# Minibinder substitutions against a YubB ferredoxin-like domain-containing protein

Target sequence: MPNWCEGTLKVRGSKEDIINFLKNGIKPMGHFSDSEEAEIKEEEYFMIVKTGKSGFYLNDSRRGFIEEDEIWFDYEQDVLALEYKQAWGIEAHELASISEKYNVDFKIYGYERGMEFNQDIEIHKGTIIKNEEVKFKDYTWECTNPNIGG

Starting binder: SREKLDEMSEMLDDFWEFLDDLYDIVEAARDEVEGDGEKYDKYSEMLEILLNMLGATQEMMVIVKKLKQ

This is the structural model for those sequences.
Amino acid sequence: MPNWCEGTLKVRGSKEDIINFLKNGIKPMGHFSDSEEAEIKEEEYFMIVKTGKSGFYLNDSRRGFIEEDEIWFDYEQDVLALEYKQAWGIEAHELASISEKYNVDFKIYGYERGMEFNQDIEIHKGTIIKNEEVKFKDYTWECTNPNIGG
Amino acid sequence: SREKLDEMSEMLDDFWEFLDDLYDIVEAARDEVEGDGEKYDKYSEMLEILLNMLGATQEMMVIVKKLKQ
């Protein structure tokens, strides 16, 4: 079984950088030959990115997924929150590469219930600020969501 | 029932892992024949098929997750 590590991926950056990330840094899930471009609706105060599939791959990763088929980015908020999971744990260096490419920050606290650890990752425009594994035995109070990950 | 959905999740996870492992093997085989364009293209076709299977498996995992909610 893959060790799925799941959490809310927070994306922080300028409006323009987050829009660019949403347009170019994610790809609808599914059949490669049936893969359509995401449906993008840009409005005065928000942007919607939508797919007929179950979600998006992060960048070109086959192991990292955004489990939302419709993403709303409110331009008044500088932080975008995405439900994310990755097989075999969250790859901080992969996130750092994407963070650098799109000039955005990433923050995620991920839960891997099966192997009884969490990941605490913070990245600033390509630089890994924090990349820590937190074992359940070390801090069980904050590891309170037994239904996420595994 | 929830028990059946849990069983589906376990089977889909195992199947996803099997496909992901096979992808790595086929990719390695393709890289070994980079100088043979015809063989390289056939392995690339296999990788595209595997990406489709991985994507379809992910779709099923999400559906099962939604059914558990």

All structures and effects on binding described here were computed, and none has been tested experimentally.

## Helix 2 and the target's loops

The first mutant carried K66R, and its predicted affinity was about that of the starting design, which remained the baseline. On binder helix 2, K66 had no steady contact with the target, and the arginine only grazed target residues S54, E67 and D69. Binder E59 also lost a hydrogen bond to target S54. Position 66 was probably too peripheral for an exchange of positive side chains to matter.

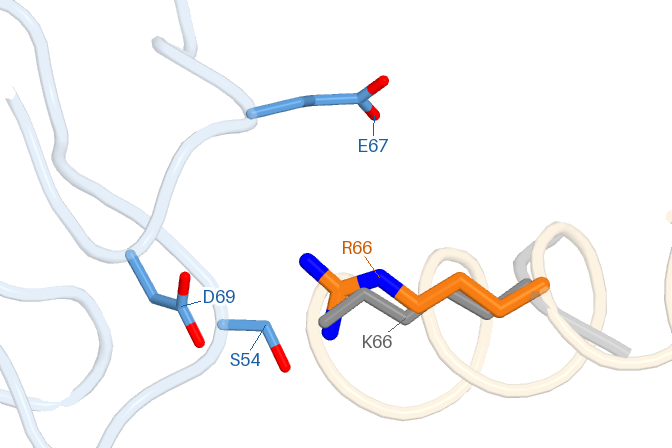
K66R near target S54, E67 and D69, with the old side chain in gray, the new one in orange and the target's residues in blue. Dashes in these pictures mark polar contacts in a single prediction; the discussion ignores those that don't recur across predictions.

L51F appeared to raise the predicted affinity, and it became the new baseline. The leucine had rested against target R62 alone. Phenylalanine kept that contact, spread across target Y57, D60 and S61, and hydrogen-bonded to Y57 through its backbone. A broad, flat ring probably covered this patch better than leucine could, enough to outweigh the loss of a hydrogen bond between binder E59 and target S54.

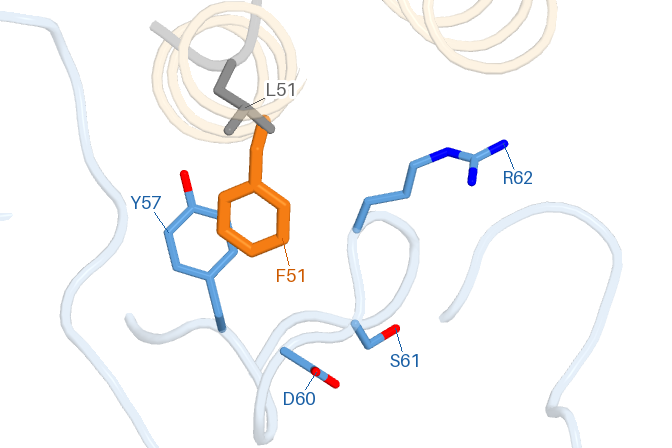
L51F with target Y57, D60, S61 and R62.

For E59D, the prediction was enhanced binding, and the substitution was carried forward. In the baseline, the glutamate lay against target K53 and S54. Aspartate kept the K53 contact, added target M29, and hydrogen-bonded to both the side chain and backbone of S54, with its own backbone also taking part. Being one carbon shorter, it likely held the same charge at a better distance from this loop.

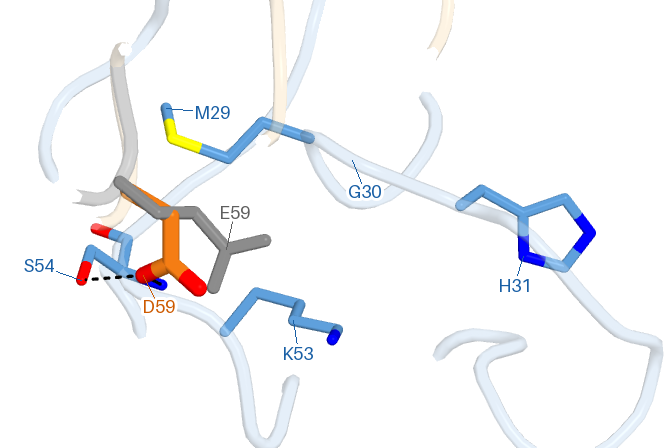
E59D with target M29, G30, H31, K53 and S54.

Against the baseline, the mutant combining F51Y, Q58D and K66M was predicted to be far weaker, and it was dropped. It had no reliable bound pose from which to read new contacts. Binder Q58 had sat against target W4, M29 and F65 and hydrogen-bonded to K85, so aspartate may have put a charge into largely nonpolar surroundings. The hydroxyl added at 51 could also have disturbed the ring's fit, while K66 had only brushed target D69. The three effects could not be separated.

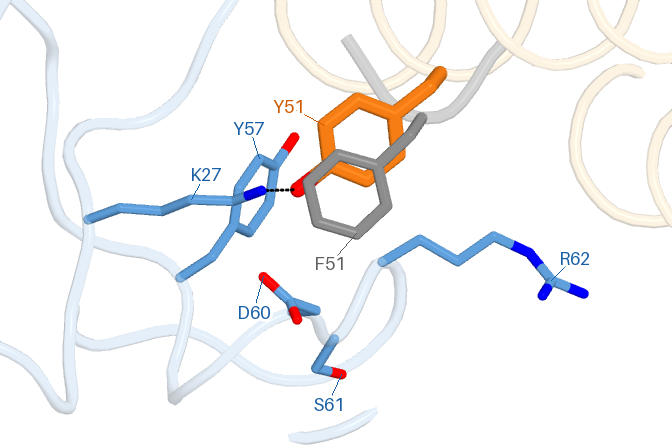
F51Y with target K27, Y57, D60, S61 and R62.

A56S, Q58M and V62I together gave a better predicted binder, and all three entered the baseline. Methionine at 58 gave up glutamine's hydrogen bond to target K85 but lay against that residue as well as W4, M29 and F65. Isoleucine at 62 kept valine's contacts with target S54 and E67 and reached M29 too. Position 56 went from touching target F32 to skimming G30. Binder W16 and D20 lost contact with target W88, and binder N52 lost a hydrogen bond to the target's H31 backbone. Fuller nonpolar packing around M29 was a plausible source of the gain, although no substitution was tested alone.

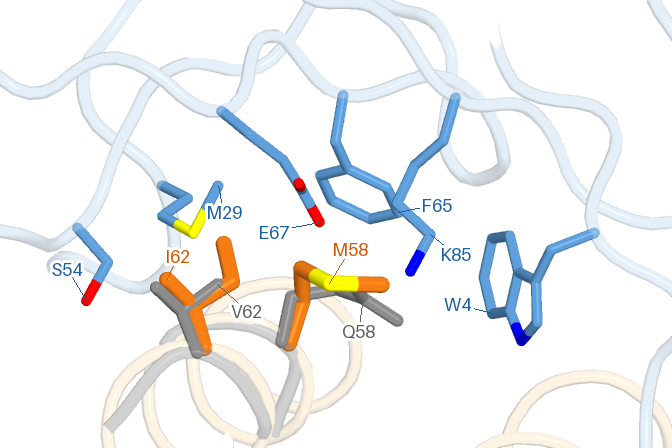
Q58M and V62I with target W4, M29, S54, F65, E67 and K85.

## The target's N-terminus and the helix 2 face

The next mutant carried S9D, E10F and D13G on helix 1. Predicted affinity was roughly maintained, and the baseline was kept. Position 9, previously without a steady contact, now grazed target M1, and F10 leaned on M1 as E10 had. Glycine at 13 lost aspartate's hydrogen bond to target W4 and made only faint contact with M1 and P2. Binder M61 left W4, while binder W16 regained target W88 and N52 regained its bond to target H31. Either the D13 hydrogen bond contributed little or the other changes offset its loss.

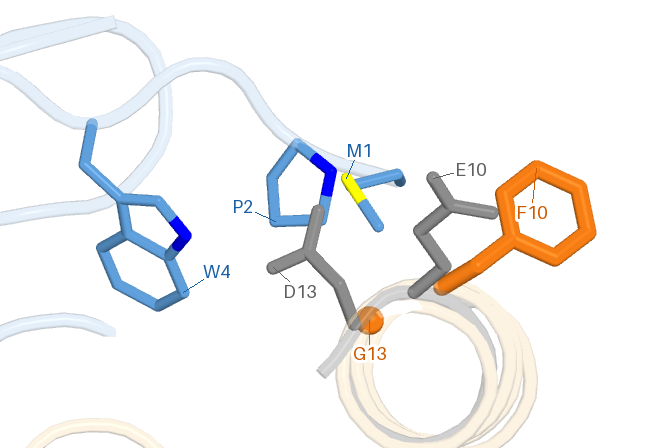
D13G and E10F with target M1, P2 and W4.

N52T, L54I and I62L appeared to leave the predicted affinity far lower, and they were not kept. Binder position 52 shifted from target H31 to F32. Position 54 still touched target R62, position 62 still touched target M29, S54 and E67, and binder W16 and D20 gained contact with target W88. These modest changes did not explain so large a drop.

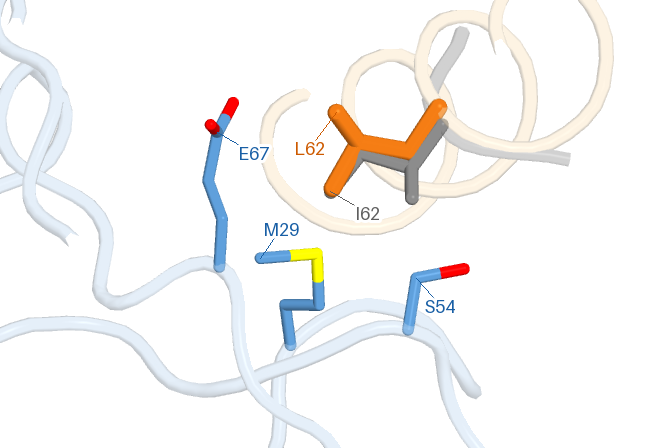
I62L with target M29, S54 and E67.

For D13Q, W16F and I62Y, the prediction was reduced binding, so the baseline stood. Glutamine at 13 preserved the hydrogen bond to target W4 and the M1 contact but lost P2. Binder W16 had spanned target P2, W4, R63, F65 and A87, whereas the smaller phenylalanine let go of P2 and R63 and picked up W88. Tyrosine at 62 lost target M29. Binder D59 also lost M29 and its own backbone's bond to target S54, and binder M61 left W4. Looser packing on both helices may have been responsible, with no single substitution clearly at fault.

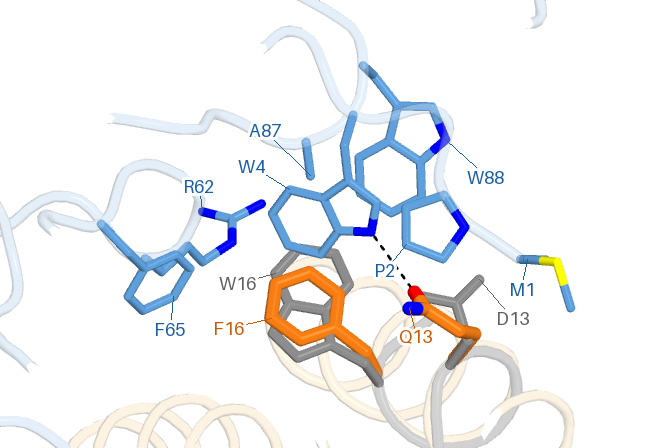
W16F and D13Q with target M1, P2, W4, R62, F65, A87 and W88.

## The target's R62–R63 loop and neighboring surfaces

Compared with the baseline, D20W was far weaker in the prediction and was discarded. On helix 1, D20 had formed salt bridges with target R62 and R63. A bulky, neutral tryptophan could supply neither, and the model found no convincing way to dock the mutant. Lost charge pairing, crowding or both could have caused this.

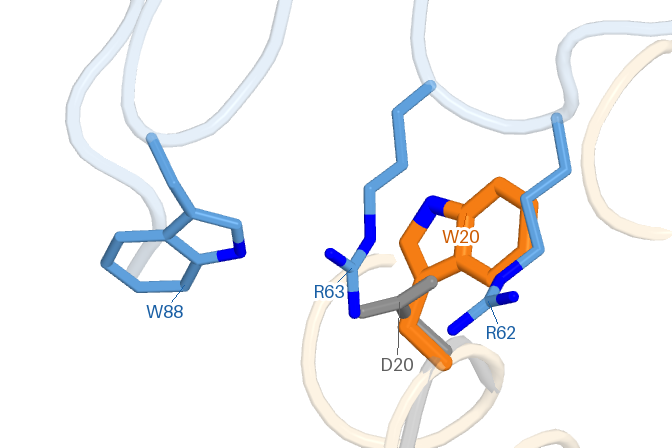
D20W, laid onto the earlier design's pose, with target R62, R63 and W88.

D24E, N52K and M58Y together made a much worse predicted binder, with no dependable pose, and were set aside. Binder D24 had also paired with target R62 and R63, and glutamate kept the charge but changed its reach. Lysine at 52, where asparagine had touched target H31, brought in a positive charge. At 58, a rigid tyrosine may not have fitted where methionine lay among target W4, M29, F65 and K85. Any of these could have contributed.

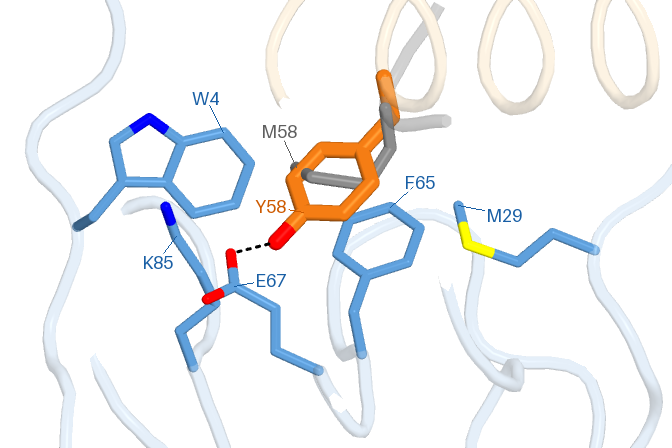
M58Y with target W4, M29, F65, E67 and K85.

With D59G, predicted affinity worsened sharply, and the aspartate was retained. Glycine kept only its backbone hydrogen bond to target S54, losing the side-chain bonds to that residue and the contacts with target M29 and K53. Binder G55 also lost its backbone bond to target Y57, and a salt bridge gained between binder K65 and target E6 did not compensate. Together with E59D, this suggested that the site needed a short side chain able to accept hydrogen bonds. Glycine may also have loosened the helix.

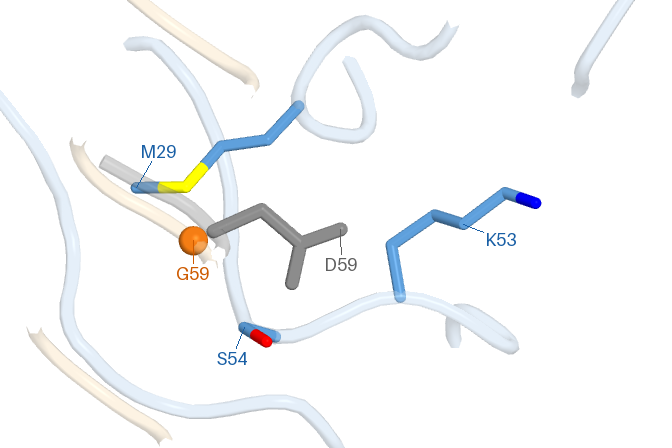
D59G with target M29, K53 and S54.

W16F, Y23W and L54W seemed to leave the predicted affinity far below the baseline and were not adopted. No trustworthy pose emerged. Binder Y23 and L54 had both rested on target R62, so two tryptophans may have crowded that arginine, while W16F shrank the ring lying over target W4 and F65. Both mutants containing W16F had scored lower, but each carried other changes.

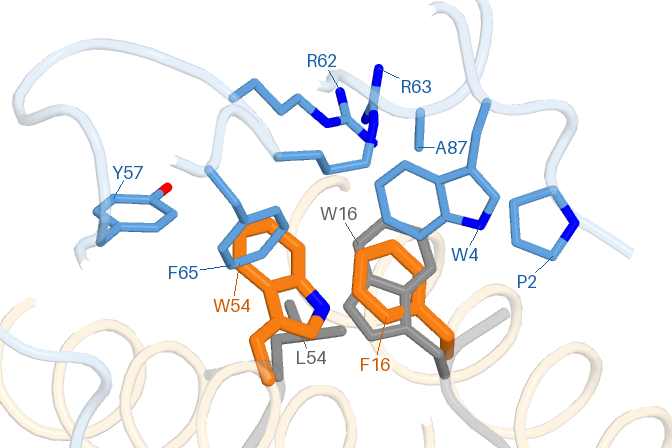
W16F and L54W with target P2, W4, Y57, R62, R63, F65 and A87.

For E10R, D13V and D20E, the prediction was greatly reduced binding, again without a credible pose, and the baseline was unchanged. E10R reversed the charge beside target M1, and D13V removed the side chain that had hydrogen-bonded to target W4. D20E lengthened the acid that had paired with target R62 and R63. Those salt bridges may have depended on distance as well as charge, but the combination could not establish that.

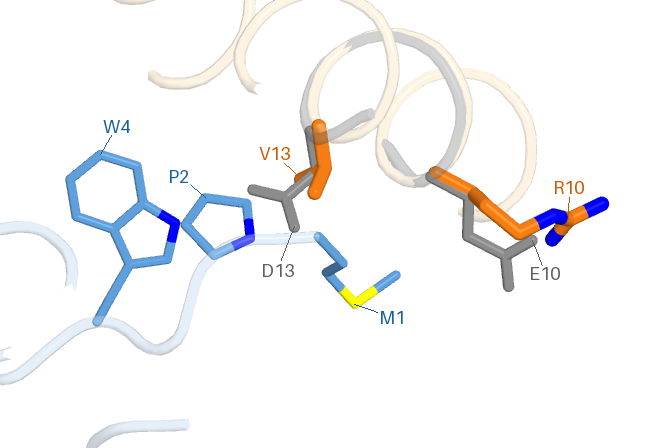
D13V and E10R, laid onto the earlier design's pose, with target M1, P2 and W4.

Against the baseline, Y23W alone was predicted to be about equivalent, and tyrosine stayed. Either ring lay against target R62, as aromatic faces often do with arginine. Y23W by itself was therefore unlikely to explain the earlier drop seen alongside W16F and L54W.

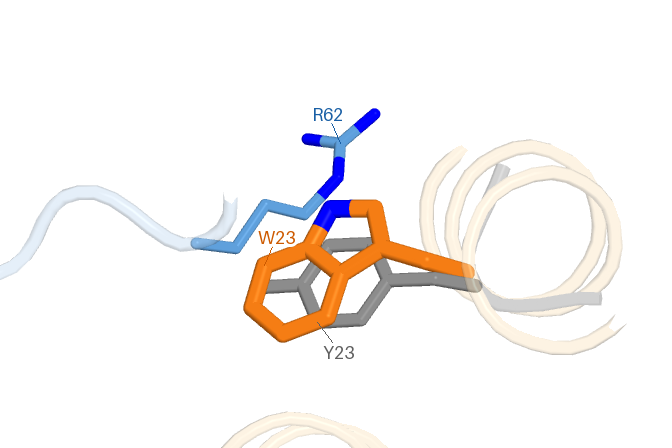
Y23W with target R62.

## The target's strands and the Y57 patch

K65R gave a worse predicted binder and was not kept. On helix 2, the lysine had formed a salt bridge with target E67. Arginine paired with both E67 and E6, but it also came close to the positively charged target K85. That repulsion may have outweighed the added salt bridge.

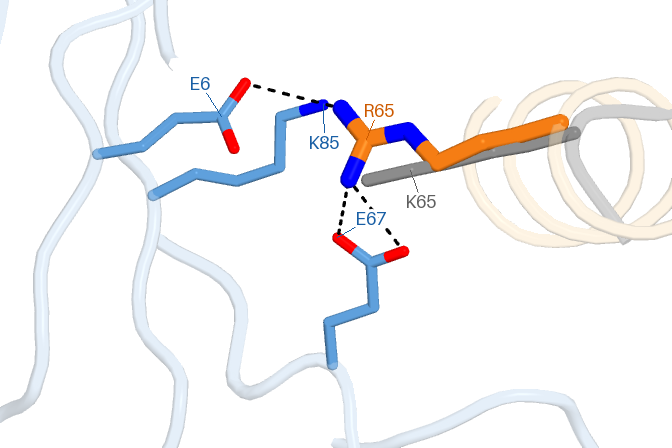
K65R with target E6, E67 and K85.

With F51D, predicted affinity fell steeply, and phenylalanine was retained. Aspartate only skimmed target Y57, losing the backbone hydrogen bond and the packing against target D60, S61 and R62. Binder D59 also lost target M29. Contacts gained by binder W16 and D20 with target W88, and by binder K65 with target E6, did not make up for this. As with L51F, the patch appeared to reward broad nonpolar coverage, and a small acid near target D60 was probably a poor match.

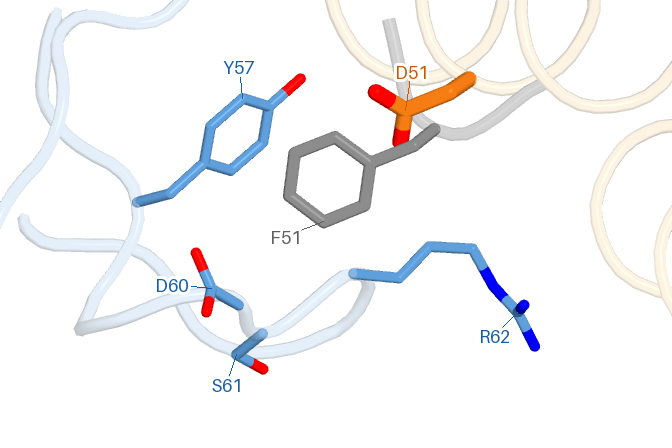
F51D with target Y57, D60, S61 and R62.

## What the predictions favored

The best design carried L51F, A56S, Q58M, E59D and V62I. It was predicted to bind far better than the starting design, and its interface was modeled with confidence.

Final binder: SREKLDEMSEMLDDFWEFLDDLYDIVEAARDEVEGDGEKYDKYSEMLEILFNMLGSTMDMMIIVKKLKQ

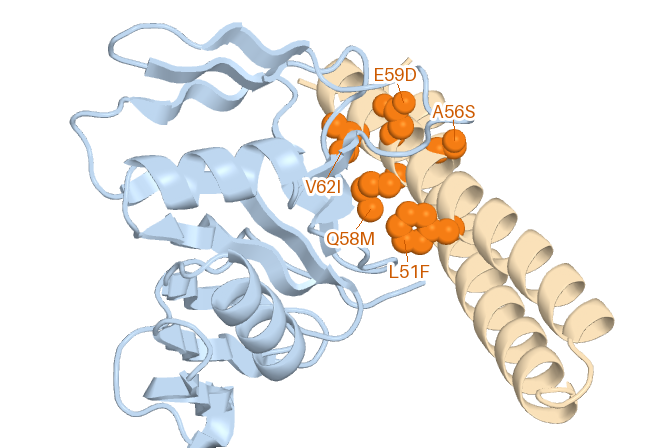
The final complex, with the target in pale blue, the binder in pale orange and the side chains that differ from the start as orange spheres.

On binder helix 2, the predictions favored phenylalanine at 51 to cover target Y57 and D60–R62, and aspartate at 59 to hydrogen-bond with target S54. Single substitutions supported both. They also favored nonpolar M58 and I62 around target M29, although these arrived together with S56. At 65, lysine paired with target E67 was preferred to arginine, which approached target K85.

On helix 1, they favored keeping aspartate at 20 against target R62 and R63. D24 on the same arginines and the large ring of W16 over target W4 and F65 also looked worth preserving, though they were only changed in combinations. Position 23 accepted either tyrosine or tryptophan, position 66 either lysine or arginine, and positions 9, 10 and 13 tolerated one joint change.

The clearest things to avoid were a small acid at 51, removal of the side chain at 59, and a bulky neutral residue at 20. Overall, the models favored close nonpolar packing combined with short acidic side chains facing the target's S54 and its R62–R63 pair.